Client: The target is an excisionase family DNA binding protein from Nesterenkonia.

Target sequence: MNDPRLIDDLLEGFPDLATPQEVGDLLRVGIVTINKWMRSGHIPSIRAGLRVNRIPKKELREFLLNADEMKDPDAEARDEKEGSGSDE

Starting minibinder: SPEELLRIRLNFLRMEIRDVFLPLMREYAKRPGDKETRAEAIDFANHLKNQLEFVKSMAKKYGESEETKKAIKEIEKIIKEAEEFLKKNQ

Co-folded model of the target and the binder:
Amino acid sequence: MNDPRLIDDLLEGFPDLATPQEVGDLLRVGIVTINKWMRSGHIPSIRAGLRVNRIPKKELREFLLNADEMKDPDAEARDEKEGSGSDE
Amino acid sequence: SPEELLRIRLNFLRMEIRDVFLPLMREYAKRPGDKETRAEAIDFANHLKNQLEFVKSMAKKYGESEETKKAIKEIEKIIKEAEEFLKKNQ
């Protein structure tokens, strides 16, 4: 789990309900990636209106706390070469 | 700490490579010369290079673990090999 103080510092002043683009800008992650993560449920999101998606700050915080290498270290090594999920 | 922030950003780079870049390169490999897929792959490679340059500058300024150095080199290699593939197989 990532350091909660570091995550809270990163989120200081960030909107309670953010657009996918705002999240991508904060994390320095491409919008294509953010959208893919939303579709997969990797980042929980809500529909705030017709064709409007928002990411609640509390869900983003949970994602950031758990987005480190809490996963299997072997998956990290594999991802550098082929991409994750090659076992399927 | 600066070290933990570096690790977090490297994880995002790995996740972007896994979830977007490598699938895009596989798609291009199935249809070499597809202009749209090639353009998307090039744009994403440039995005990854920009992010990696930012990470490298942080690492230079704040110091880095051997694990971080290794991860940066592996990501550089992935991007470089992908760019060579895009260049050769258009």

Consultant: The structures and binding effects discussed here are all predicted, and none has been measured.

Client: What does Q51->Y, in the binder's second helix, do?

Consultant: It comes out behind the starting design in the prediction. The glutamine only grazes target R28, while tyrosine rests against it and hydrogen bonds to the backbone of target L27. The binder also shifts, so accommodating the ring may cost more than those contacts return. The start remains our baseline.

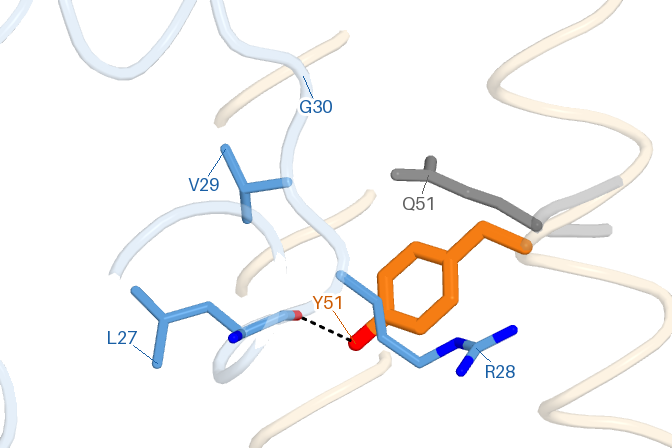
Q51->Y is shown near target L27, R28, V29 and G30, with the old side chain gray, the new one orange and target residues blue. The close-ups each come from a single predicted structure, whose polar contacts are dashed; the discussion ignores those that don't recur across predictions.

Client: And H47->Q/F54->E, on the same helix?

Consultant: This candidate comes out about level, so the baseline stays. Binder E54 replaces the phenylalanine's packing against target R28 with a salt bridge, but Q47 gives up the histidine's contact with target V29 and its hydrogen bond to the G30 backbone. The binder moves, trading other contacts too, and the gains and losses may cancel.

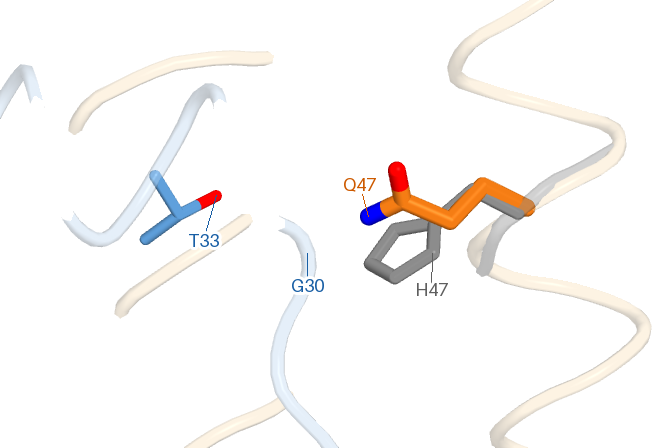
H47->Q appears beside target G30 and T33, with the old binder laid onto the new pose.

Client: What about Q51->N/F54->E?

Consultant: The pair comes out ahead in the prediction and becomes the baseline. The shorter N51 hydrogen bonds to the backbone of target R28, while E54 pairs with its positive side chain, and binder H47 is retained. Engaging both parts of that arginine plausibly helps, though neither change is tested alone.

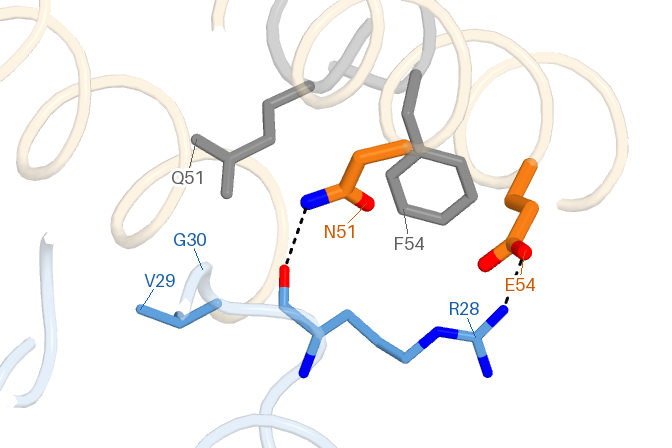
Q51->N/F54->E is drawn with target R28, V29 and G30.

Client: How does E16->V/H47->T fare?

Consultant: It falls far behind. In the baseline, binder E16 on the first helix and H47 on the second both touch target V29 and hydrogen bond to the G30 backbone, and E16 also bonds to target T33. Short, branched replacements probably cannot reproduce this, but the candidate has no reliable bound model to inspect.

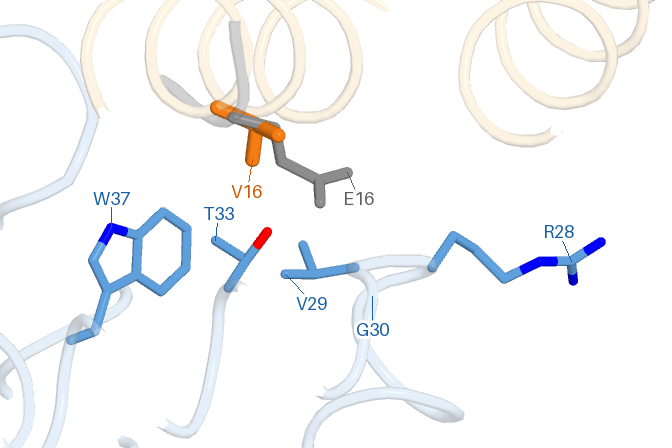
E16->V is laid onto the earlier design's pose, near target V29, G30, T33 and W37.

Client: What happens with R9->L/N51->K?

Consultant: The prediction puts it far behind. Leucine removes the repulsion between binder R9, on the first helix, and target R28, but also most of their packing. Binder K51 keeps the backbone bond to R28, yet brings another positive charge alongside it. The binder shifts, and its E4 loses hold of target D3 and L6. Either change could be responsible.

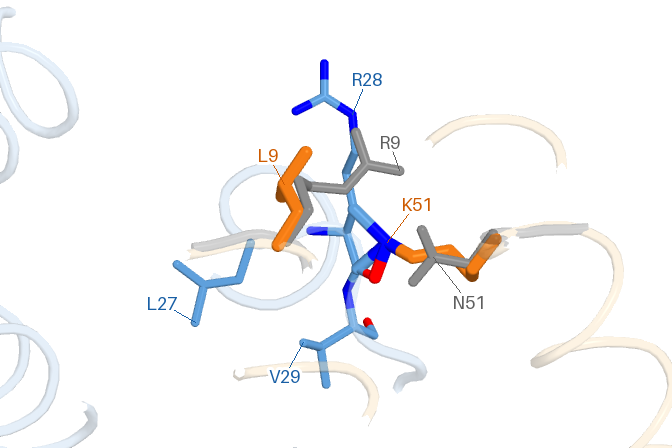
R9->L/N51->K is shown with target L27, R28 and V29, the old binder laid onto the new pose.

Client: And E16->I/E54->Q?

Consultant: That comes out far behind, with no dependable placement on the target. Isoleucine cannot make the glutamate's side-chain hydrogen bonds to target G30 and T33, and neutral glutamine cannot form the salt bridge with target R28. Both losses may matter.

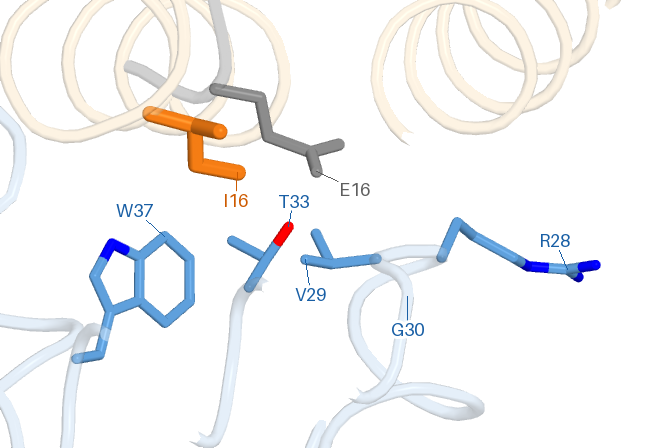
E16->I appears with target R28, V29, G30, T33 and W37.

Client: What about E4->W/F12->K, both in the first helix?

Consultant: This also lands far behind in the prediction, and its bound position is uncertain. Baseline F12 sits among target L27, V29, W37, F63, L64 and A67, a hydrophobic patch where burying a charged lysine should be costly. Tryptophan also replaces the binder glutamate that meets target D3 and L6, so the blame cannot be divided.

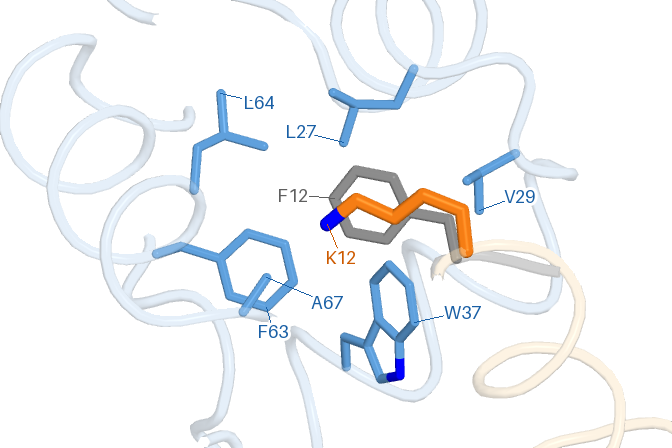
F12->K is drawn among target L27, V29, W37, F63, L64 and A67.

Client: How does L5->F compare?

Consultant: It is roughly even with the baseline and is not kept. Near the binder's N-terminus, leucine brushes target L6, and phenylalanine only brushes target L6 and L10. The larger ring apparently finds little to grip.

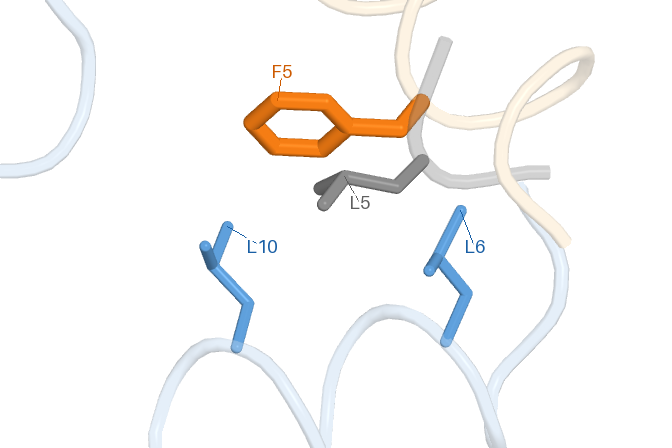
L5->F is shown beside target L6 and L10.

Client: And F12->L?

Consultant: Leucine comes out ahead in the prediction and joins the baseline. It keeps contact with target L27, V29 and F63, while letting go of W37, L64 and A67. Meanwhile, binder M15 gains packing against target F63 and M70, and binder R18 reaches M70. A smaller side chain that is still hydrophobic may let its neighbors settle more closely.

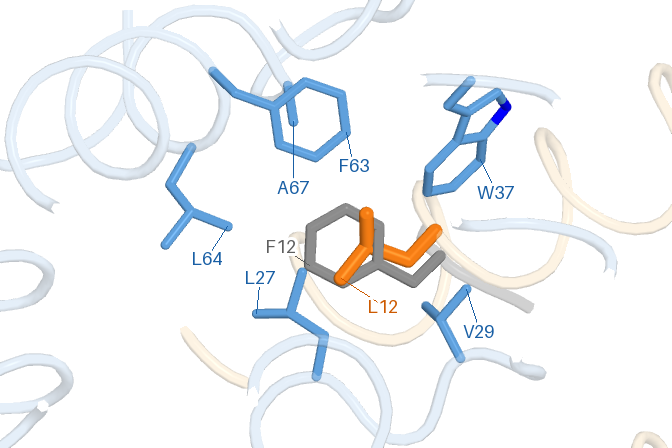
F12->L appears among target L27, V29, W37, F63, L64 and A67.

Client: What does E4->S/R9->D do?

Consultant: It drops far behind. The changes remove like-charge pairings with target D3 and R28, which sounds attractive. However, serine scarcely reaches target L6, where glutamate packed, and aspartate makes no lasting contact, despite being opposite in charge to R28. The reach of the original side chains may outweigh their awkward charges.

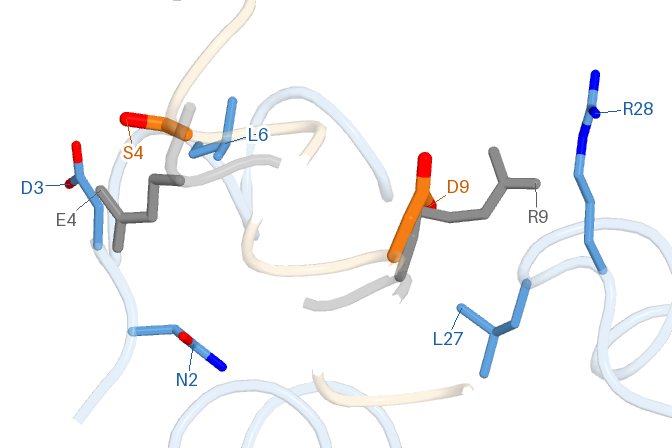
E4->S/R9->D is drawn with target N2, D3, L6, L27 and R28.

Client: What about E16->Q/R18->K?

Consultant: In the prediction, this candidate comes out far behind. Binder Q16 keeps the bond to the target's G30 backbone and adds contact with W37, but loses the hydrogen bond to T33. Binder K18 exchanges packing against target M70 for a salt bridge with E69, and the binder repositions. Losing the T33 bond would fit the other results at position 16, although each involves a second change.

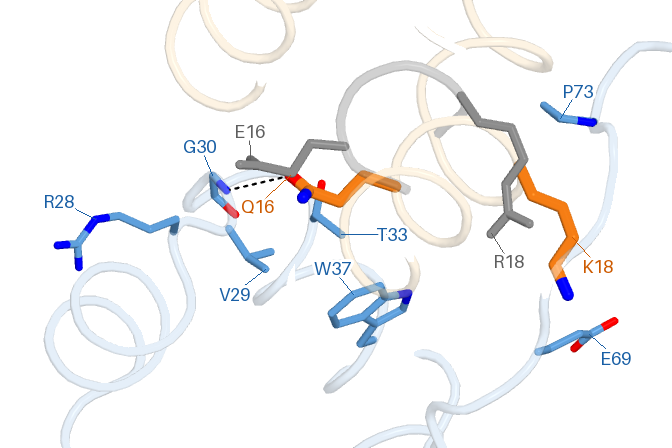
E16->Q/R18->K is shown with target residues including G30, T33, W37 and E69.

Client: And I8->L/K87->E?

Consultant: It comes out ahead, and both changes carry forward. On the first helix, isoleucine leans on target N2, whereas leucine lightly touches N2 and the hydrophobic L6, I7, L10, L64 and A67. Binder position 87, on the third helix, has no stable target contact either way. These faint contacts do not clearly explain the gain or say which change supplies it.

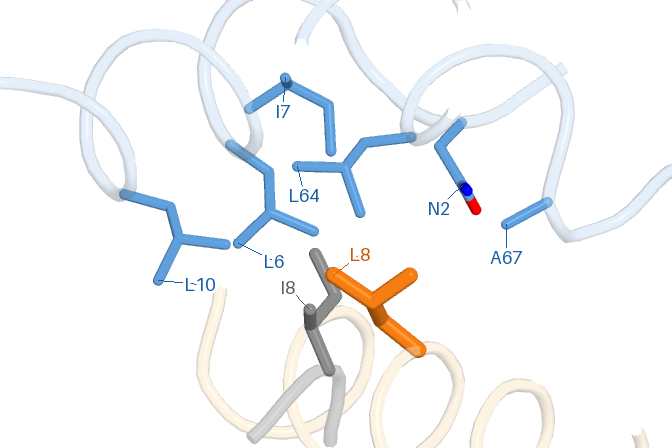
I8->L appears with target N2, L6, I7, L10, L64 and A67.

Client: How does Y62->H fare?

Consultant: The prediction is essentially unchanged, so the baseline stands. Neither ring at this second-helix position engages the target consistently.

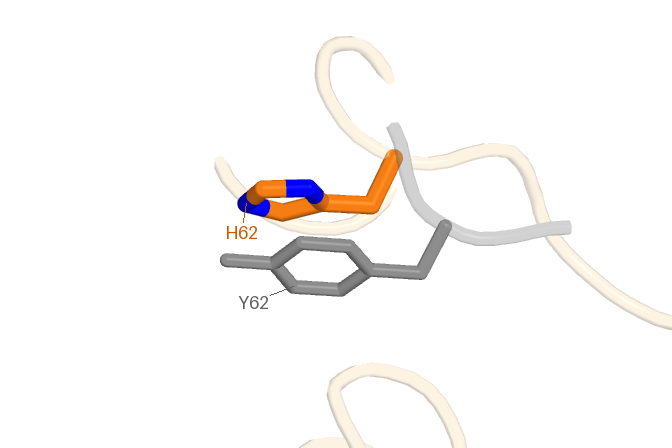
Y62->H is shown with no target residue close enough to draw.

Client: What about N50->K?

Consultant: It comes out about level and is set aside. Although next to binder N51, position 50 makes no persistent target contact with either side chain. Binder E74 comes near the similarly charged target D72, with no evident cost.

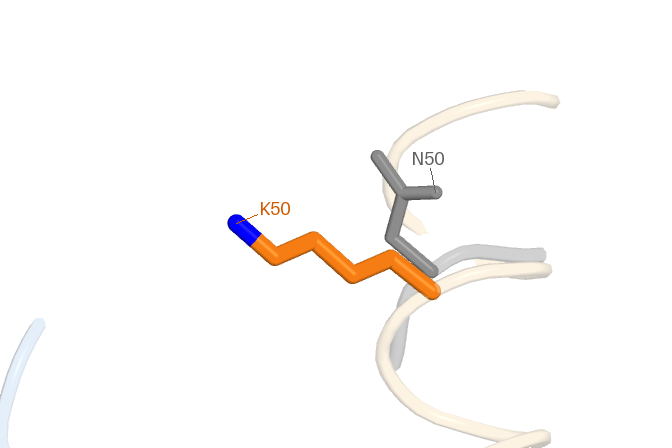
N50->K is pictured without target residues, as none lies close enough.

Client: And R9->L/L10->V?

Consultant: This one comes out behind in the prediction. Binder L9 merely skims target L27, losing the arginine's packing against target R28, while binder position 10 has no regular contact before or after. Every candidate replacing R9 loses ground, suggesting that its packing is useful, though the accompanying changes may contribute.

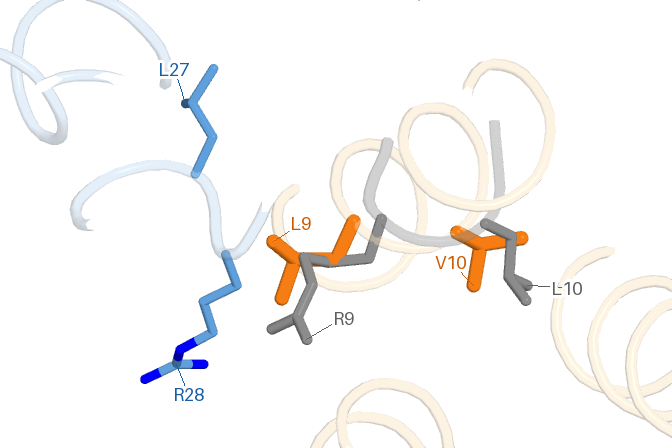
R9->L/L10->V is drawn beside target L27 and R28.

Client: What happens with V55->M/Y62->H?

Consultant: It roughly ties with the baseline and is not adopted. Neither second-helix position holds the target before or after. Elsewhere, binder E4, R9 and L12 gain contacts with target L6, L26 and L64, respectively, without improving predicted binding.

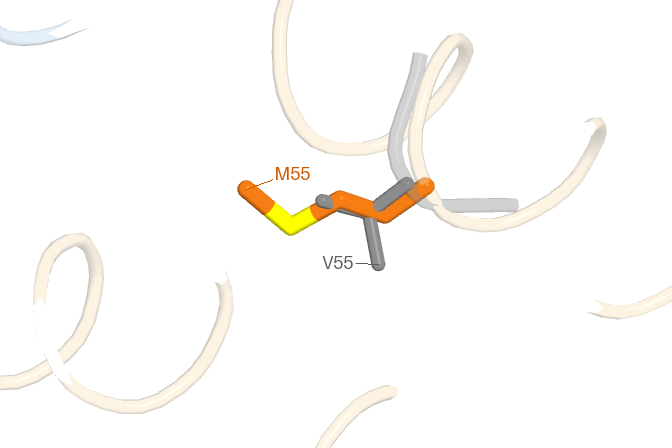
V55->M is shown with no target residue near enough to include.

Client: Which design is best overall?

Consultant: The one carrying I8->L/F12->L/Q51->N/F54->E/K87->E. It comes out far ahead of the start in the prediction, with a confidently modelled interface.

Final sequence: SPEELLRLRLNLLRMEIRDVFLPLMREYAKRPGDKETRAEAIDFANHLKNNLEEVKSMAKKYGESEETKKAIKEIEKIIKEAEEFLEKNQ

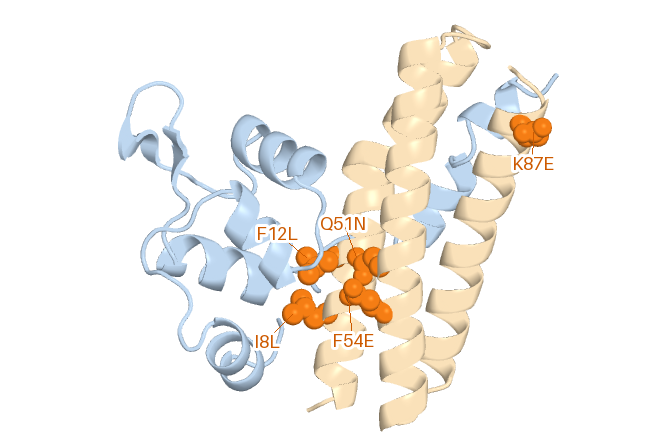
The whole final complex shows the target in pale blue and the binder in pale orange, with side chains that differ from the start as orange spheres.

Client: So what does this target want from a binder?

Consultant: The predictions favor a polar grip on the target's R28 to G30 loop and nearby T33. On the binder, that means glutamate at 16 bonding to G30 and T33, histidine at 47 against V29 and G30, asparagine at 51 bonding to the R28 backbone, and glutamate at 54 pairing with its charge. Binder R9 appears worth keeping for its packing against R28.

Alongside that, they favor nonpolar side chains facing the target's hydrophobic patch, with leucine preferred to phenylalanine at binder position 12. In the final model, binder M15 covers target W37, F63, A67 and M70, and binder D19 hydrogen bonds to target K36 and W37, although neither position is varied. Binder L8 and E87 are supported only as a pair.

The predictions argue against tyrosine at 51 and, less directly because those changes come in pairs, against replacing E16, putting lysine at 12 or 51, or shortening the binder's side chains at 4 and 9 to relieve charge repulsion. The changes tried at 5, 50, 55 and 62 offer no predicted advantage.